# Side-chain swaps in a minibinder against adenylate kinase

The starting design is a 65-residue minibinder that meets its target with two helices and the long loop between them. The target is an adenylate kinase from Bacillota, possibly a single domain of it. Every structure and outcome here comes from computer prediction, with nothing measured at the bench.

Target sequence: MKPLLHIYGASGSGTSTLGRYLAEQFQYAFLDSDDYFWLPTDPKFTTKRPIEQRVPLIRQDIAAAENGAVLSGSLVGWGDALIPDFTLAVRVVTDTPTRMARIKQREYARFGVRILPGGDMYDHHQAFLQWAAGYDDGGLDTRSAVLHNEWQKQLACPILTVDGTAPLAETAARVEELLCSAN

Starting design: GPMTRAEIAARRAELEEILARLRRRKRTGHFNRNPDLPDVYFFDESPVDFAMRITERNLRELAAL

In silico complex, binder last:
């Protein structure tokens, strides 16, 4: 059976960065949950894909992956059907100030002046920042640590919790060790 | 230790309030907490549905005490 790694955590925690690193190291396919959650519109990240279409597309890409896959990004409520397929889950924990700085940098790299005052993505960017800032102290009614704590109780695979500010090679070594002992 | 009757009542009220907020969000389709920002659909109904199931389960477990 080909491995399927799931990497999750707060927005801005570093899940995609870690996922790309692991996929390159293990020669796995890298799958970003955002590519299935959002339709490829302009601006990006504004039009949601119908929920019933998301998991079938992910499964198609997992099946096409020769050696295995890394799926990065939150699946709460929409990707739960994939839970039985996970070999290992990796939860990335990063402090809120670091996450906010990372989100601002990533959003500017993606959208440029569109997220600045007067730009057509400014309001989206501000709403996203406010939404993301509430992860550590939010309740069940938002994307929060509490919501992920409840969601991860459904996982049947081992869960490795990692520091999103640790060197990627260090984290990758811990993941590799667990993948080898699971065999 | 076991929860007191007062603690159970307080927890039930908290869970009922959470469930009411979730139901309102699902009914209205307004998932942004800040009403002064545009209703940008960052969060769809599926995480709300999940959170409602957890809240309802917690209410059922509390009622069994």
């Amino acid at each position: 059976m080909k491995p399927l790694l799931h990497i999750y955590g707060a927005s801005g925690s570093g899940t995609s960065t870690l996922g790309r690193y692991l996929a390159e190291q293990f020669q796995y396919a890298f799958l970003d949950s955002d590519d299935y959650f959002w339709l490829p519109t302009d601006p990006k990240f504004t039009t949601k894909r119908p929920i019933e279409q998301r998991v079938p597309l992910i499964r198609q890409d997992i099946a096409a992956a020769e050696n295995g896959a890394v799926l990065s990004g939150s699946l709460v409520g929409w990707g739960d059907a994939l839970i039985p397929d996970f070999t290992l889950a990796v939860r990335v924990v990063t402090d809120t100030p670091t996450r906010m700085a990372r989100i601002k940098q990533r959003e500017y790299a993606r959208f440029g002046v569109r997220i600045l005052p007067g730009g057509d993505m400014y309001d989206h960017h501000q709403a996203f920042l406010q939404w993301a800032a509430g992860y550590d102290d939010g309740g069940l009614d938002t994307r929060s640590a509490v919501l992920h704590n409840e969601w991860q109780k459904q996982l049947a695979c081992p869960i490795l919790t990692v520091d999103g500010t640790a060197p990627l090679a260090e984290t990758a070594a811990r993941v590799e060790e667990l993948l080898c002992s699971a065999n | 230790g076991p929860m007191t009757r007062a603690e159970i009542a307080a927890r039930r009220a908290e869970l009922e309030e959470i469930l009411a907020r979730l139901r309102r969000r699902k009914r209205t389709g307004h998932f942004n907490r800040n009403p002064d920002l545009p209703d940008v659909y960052f969060f769809d109904e599926s995480p709300v549905d999940f959170a409602m199931r957890i809240t309802e389960r917690n209410l059922r477990e509390l009622a069994a005490l």

On the binder's first helix, Arg21, Leu22 and Arg25 gather around the target's Asp141. The loop runs along the target helix bearing His124, Ala127 and Phe128, then sets binder Phe43 against target Thr142 and Arg143, and binder Asp44 beside target Arg54. From the second helix, Ser46 rests on the target's Gly77 and Trp78, while Phe50 lies against its Val76, Leu147 and Trp151. Each round makes one swap in the baseline, meaning the best design so far, and is judged against it.

Round 1. With alanine in place of Ser46, the design is predicted to bind more tightly. Both side chains sit against the target's Gly77 and Trp78, near the start of the binder's second helix. Alanine lacks serine's hydroxyl and favors helices, so it may suit both the neighboring tryptophan and its own backbone better. Binder Leu37 loses touch with target Gln126, but the swap still joins the baseline.

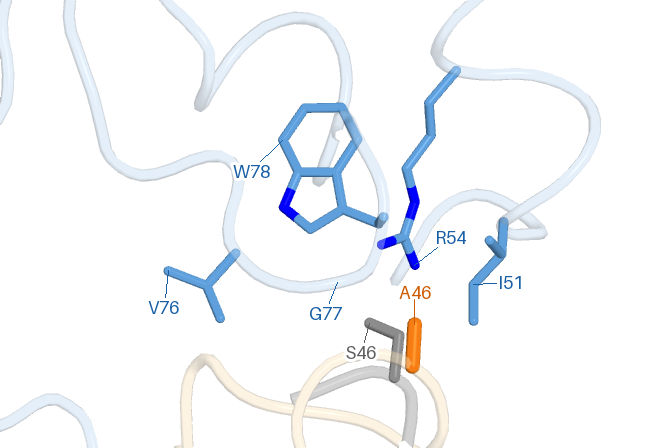
Ser46 to alanine beside target Val76, Gly77 and Trp78, with the old side chain in gray, the new one in orange and target residues in blue. Each close-up shows one of several predicted models, with close polar atoms joined by dashes; the text goes by what most predictions agree on, which may be fewer bonds.

Round 2. Alanine in place of Asp44 gives a design predicted to bind much more weakly. In the baseline, this loop aspartate lies against the target's Phe37 and Lys48 and forms a salt bridge with its Arg54. The variant cannot be placed reliably on the target, so its contacts are unknown. The lost charge pair is a likely cause, and Asp44 stays.

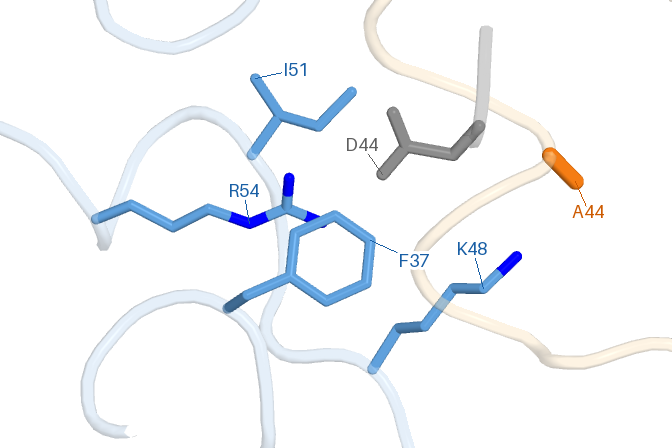
Asp44 to alanine, with the variant laid onto the earlier pose near target Phe37, Lys48 and Arg54.

Round 3. Arginine goes in place of Phe42, and the binder is predicted to bind more weakly. The loop phenylalanine nestles against the target's Phe128 and Trp131, whereas arginine only grazes target Lys48. Next door, binder Phe43 gains contact with target Asp141 but loses Trp131 and its backbone hydrogen bond to Lys48. A long, positive side chain probably fits poorly among aromatic rings and near a lysine. The swap is dropped.

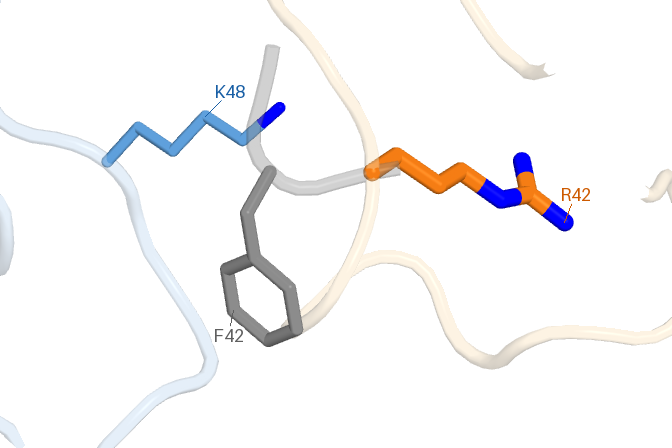
Phe42 to arginine near target Lys48, with the old binder laid onto the new pose.

Round 4. Methionine in place of Val40 leaves predicted binding about the same. Valine at this loop position touches the target's Ala127, and the longer methionine keeps that contact while also reaching His124. The extra reach brings no evident benefit, so the baseline keeps valine.

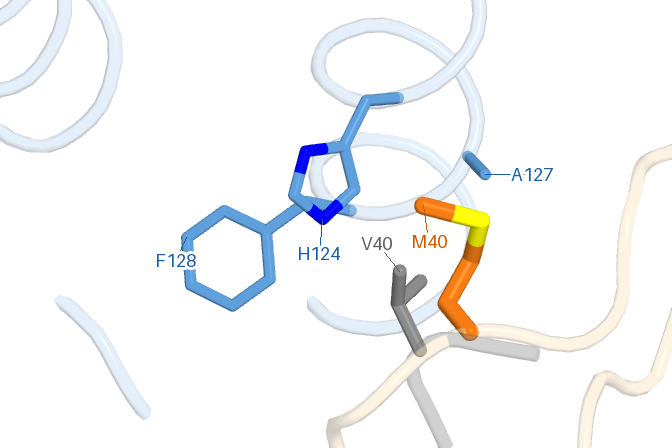
Val40 to methionine, alongside target His124, Ala127 and Phe128.

Round 5. With asparagine in place of Phe50, the design is predicted to bind far more weakly. The phenylalanine ring extends from the second helix onto a largely hydrophobic patch formed by the target's Val76, Leu147, Glu150 and Trp151. No trustworthy pose emerges for the variant. A small polar amide would presumably cover that patch poorly, and Phe50 is retained.

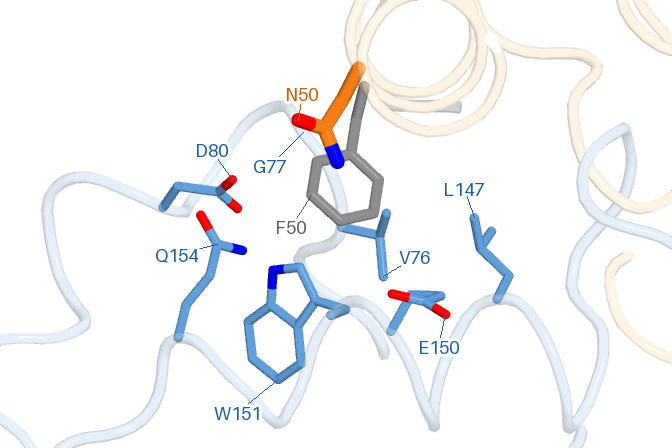
Phe50 to asparagine, with the variant laid onto the earlier pose among target Val76, Leu147, Glu150 and Trp151.

Round 6. The variant with glutamine in place of Phe43 is predicted to bind more weakly. From the loop, Phe43 presses against the target's Trp131, Thr142, Arg143 and Leu147 and makes a backbone hydrogen bond to Lys48. Glutamine merely brushes Lys48 and Arg143, and binder Phe42 also comes away from target Trp131. The ring seems to help seat this whole stretch of loop, and it stays in the baseline.

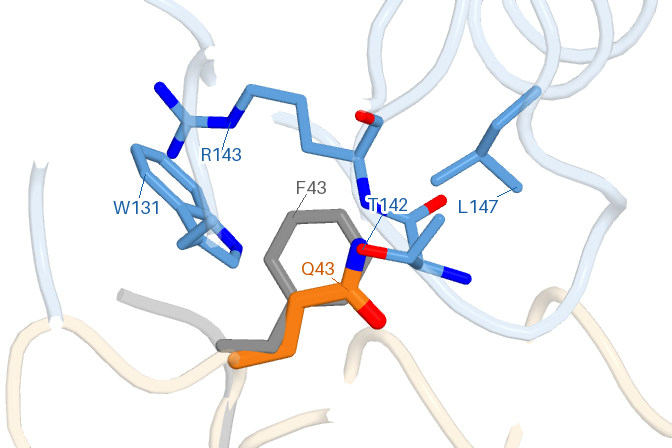
Phe43 to glutamine, shown with target Trp131, Thr142, Arg143 and Leu147.

Round 7. Proline goes in place of Phe42, and the binder is predicted to bind more tightly. Proline keeps the contacts with target Phe128 and Trp131, adds Phe37 and Trp38, and makes a backbone hydrogen bond to Arg143. Elsewhere, binder Phe43 picks up target Asp141, while binder Val40 lets go of target Ala127. Proline's compact ring may fit this aromatic cluster well while holding the backbone in a useful shape. The baseline now carries Ala46 and Pro42.

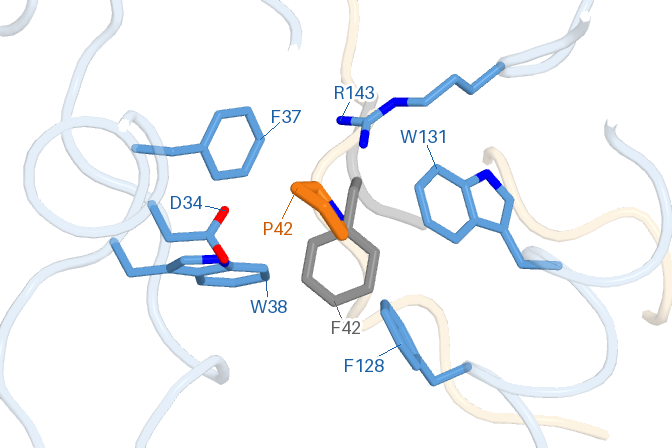
Phe42 to proline among target Phe37, Trp38, Phe128, Trp131 and Arg143.

Round 8. With glycine in place of Tyr41, the design is predicted to bind more tightly. The tyrosine leans on the target's Phe128 and Trp131, while glycine only skims those rings and Trp38. Its loop neighbors gain, however: binder Val40 now meets target Ala127 and Phe128, and binder Asp44 meets target Lys48, although binder Pro38 leaves target Asp123. Less bulk or a freer backbone may let the loop settle more closely. Gly41 is carried forward.

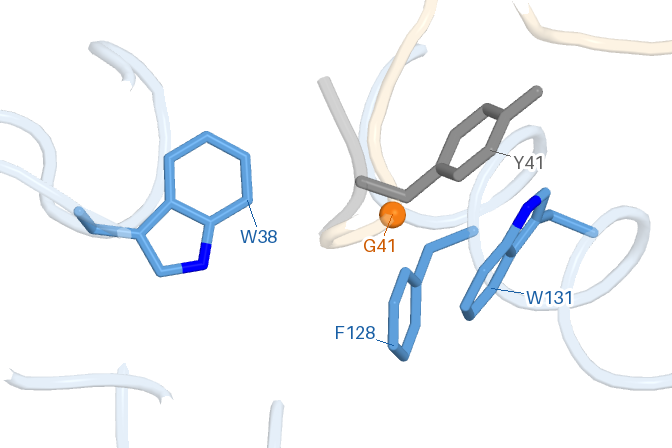
Tyr41 to glycine, next to target Trp38, Phe128 and Trp131.

Round 9. Leucine in place of Val40 yields a binder predicted to bind more weakly. Valine now touches the target's His124, Ala127 and Phe128, but leucine keeps only His124. A new hydrogen bond from binder Asn34 to target Gln130 does not make up the difference. Since methionine is tolerated in round 4, the trouble may be leucine's shape, or the loop's altered seating, more than size alone. Valine remains.

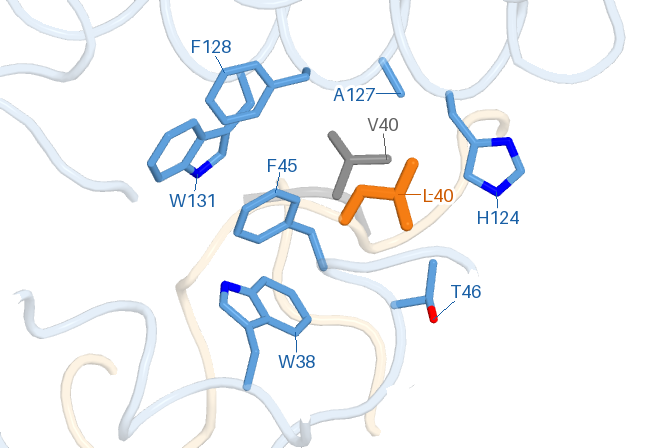
Val40 to leucine, with target residues including His124, Ala127 and Phe128.

Round 10. With histidine in place of Phe43, the binder is predicted to bind more weakly. Histidine preserves the backbone hydrogen bond to target Lys48 and the contacts with Trp131 and Thr142, but gives up Asp141, Arg143 and Leu147. Binder Pro38 also trades target Ala127 for Asp123. Together with the glutamine result, this suggests that the site prefers a larger, less polar ring. The baseline is unchanged.

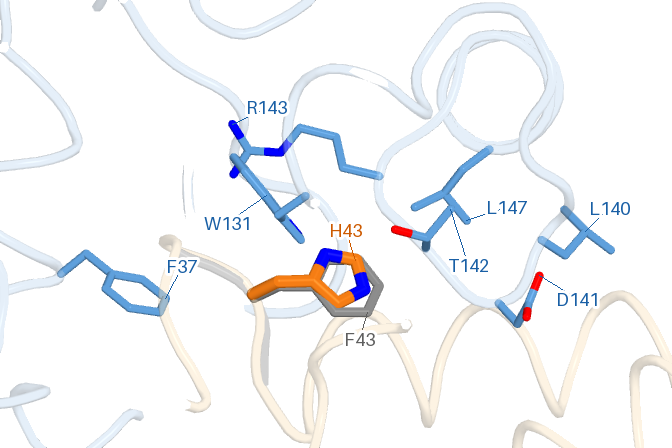
Phe43 to histidine, surrounded by target Trp131, Asp141, Thr142, Arg143 and Leu147.

Round 11. Lysine in place of Arg33 makes no appreciable difference to predicted binding. The loop arginine touches the target's Thr142, while lysine keeps the positive charge but finds no consistent partner. That contact appears to matter little, and the baseline continues with arginine.

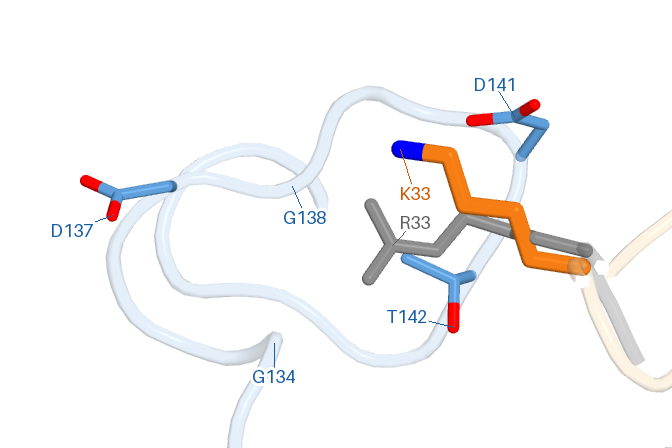
Arg33 to lysine near target Asp137, Asp141 and Thr142.

Round 12. Leucine goes in place of Ala46, and the design is predicted to bind more weakly. The binder shifts, taking position 46 from the target's Gly77 and Trp78 over to Asp141 and Thr142. Binder Ile18 and Phe43 find new contacts, but the salt bridge from binder Arg25 to target Asp141 breaks, and binder Leu37 and Val40 lose contacts too. The original site probably has too little room for leucine. Alanine stays.

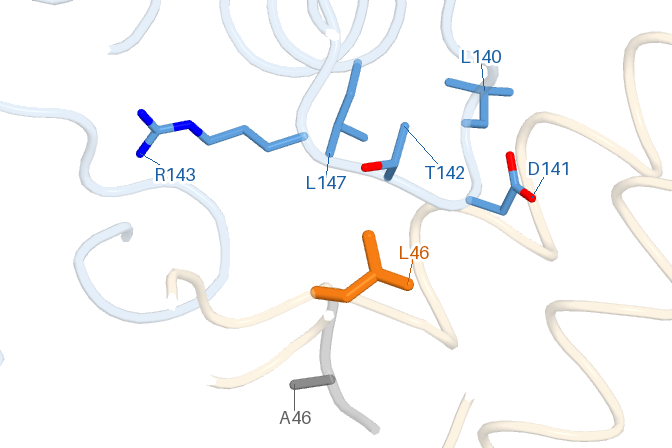
Ala46 to leucine, with the old binder laid onto the new pose by target Asp141, Thr142 and Arg143.

Round 13. The variant with tryptophan in place of Asp44 is predicted to bind much more weakly. Tryptophan abandons the target's Phe37, Lys48 and Arg54 for Trp131, Asp141 and Thr142, hydrogen bonding to the threonine. Despite some new contacts elsewhere, binder Pro42 and Phe43 both lose their backbone hydrogen bonds to the target. As with alanine, the result suggests that the aspartate's salt bridge anchors the loop, and Asp44 is kept.

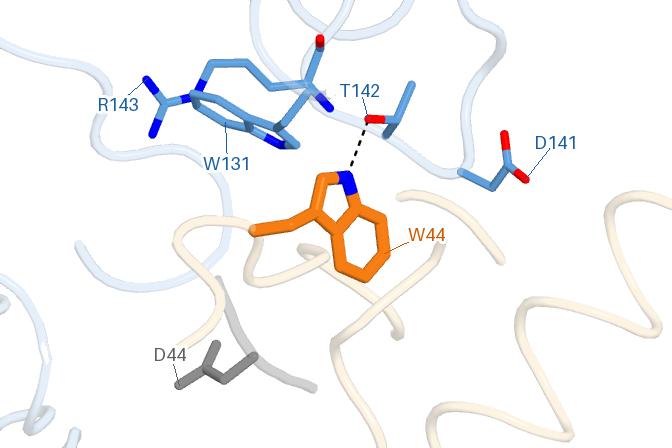
Asp44 to tryptophan, with the old binder laid onto the new pose beside target Trp131, Asp141 and Thr142.

Round 14. With methionine in place of Ala46, the design is predicted to bind far more weakly. Methionine still touches the target's Gly77 and Trp78 and adds Ile51, while binder Ile54 gains target Leu140. These contacts do not explain so large a drop. Crowding is a possibility that would also fit the leucine result, and the baseline keeps alanine.

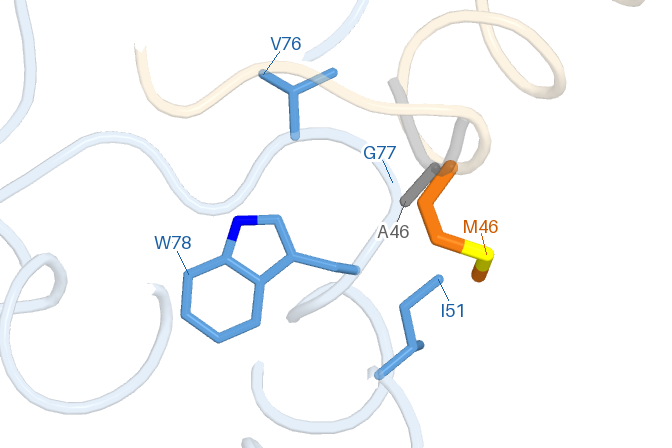
Ala46 to methionine against target Ile51, Val76, Gly77 and Trp78.

Round 15. Glutamine in place of Pro42 leaves predicted binding essentially level. Proline's contacts with target Trp38 and Trp131 go, as does its backbone hydrogen bond to Arg143. Glutamine stays against target Phe37 and forms hydrogen bonds to Ser33 and Asp34, which may offset those losses. The position evidently accepts more than one kind of chemistry, and proline stays in the baseline.

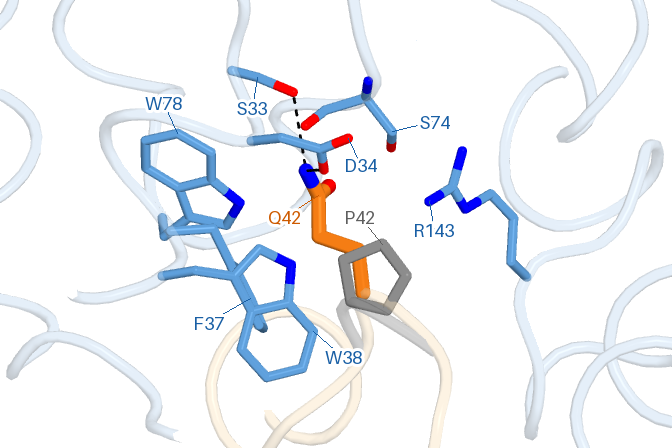
Pro42 to glutamine, shown with target Ser33, Asp34, Phe37, Trp38 and Arg143.

Round 16. Histidine goes in place of Arg25, and the binder is predicted to bind more tightly. On the first helix, a salt bridge to the target's Asp141 gives way to a hydrogen bond with that residue's backbone. Binder Arg21 also pairs with Asp141, so another long, positive side chain may be worth less here than a compact hydrogen-bonding one. His25 enters the baseline.

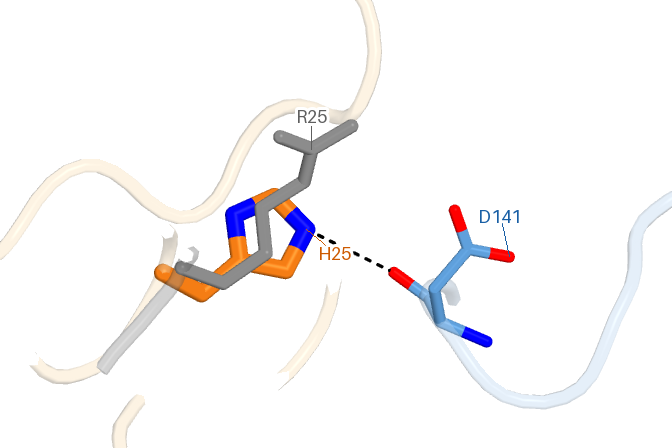
Arg25 to histidine beside target Asp141.

Round 17. Threonine in place of Phe50 gives a design predicted to bind much more weakly. The ring that covers the target's Val76, Leu147, Glu150 and Trp151 is gone, and the variant's position on the target is too uncertain to describe. Like asparagine, threonine is probably too small and polar for this patch. The swap is set aside.

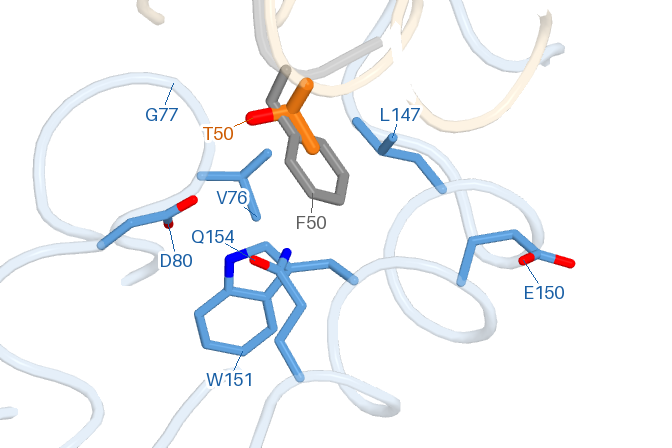
Phe50 to threonine, with target Val76, Leu147, Glu150 and Trp151.

The best design overall has histidine in place of Arg25, glycine in place of Tyr41, proline in place of Phe42 and alanine in place of Ser46. It is predicted to bind far more tightly than the starting design, and its interface is modelled with confidence.

Final design: GPMTRAEIAARRAELEEILARLRRHKRTGHFNRNPDLPDVGPFDEAPVDFAMRITERNLRELAAL

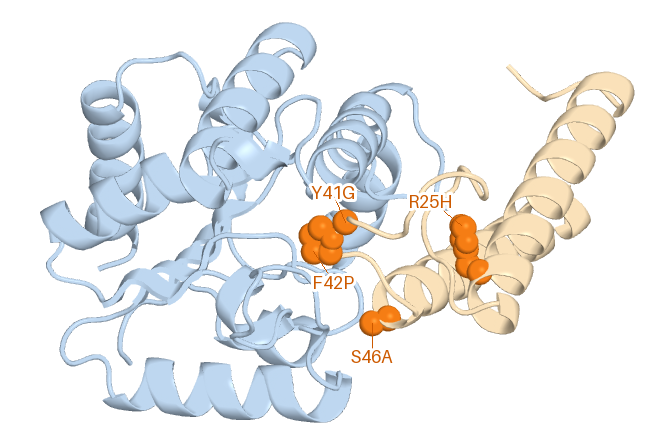
The whole final complex, with the target in pale blue, the binder in pale orange and the side chains that differ from the start as orange spheres.

The predictions favor a binder built around Asp44, Phe50 and Phe43. Position 44 calls for an acidic side chain that can pair with the target's Arg54, and position 50 for a large hydrophobic ring over the target's Val76, Leu147 and Trp151. Every replacement tried at either position sharply weakens predicted binding. At position 43, phenylalanine spans the target's Trp131, Arg143 and Leu147 better than the more polar glutamine or histidine.

Around those anchors, the predictions mostly favor compact binder residues: alanine at 46 against the target's Gly77 and Trp78, glycine at 41 and valine at 40. Proline suits position 42, with glutamine doing about as well, and histidine at 25 suits the backbone of target Asp141. The choices to avoid are bulky side chains at 46, arginine at 42, leucine at 40, small polar residues at 50 and the loss of the aspartate at 44.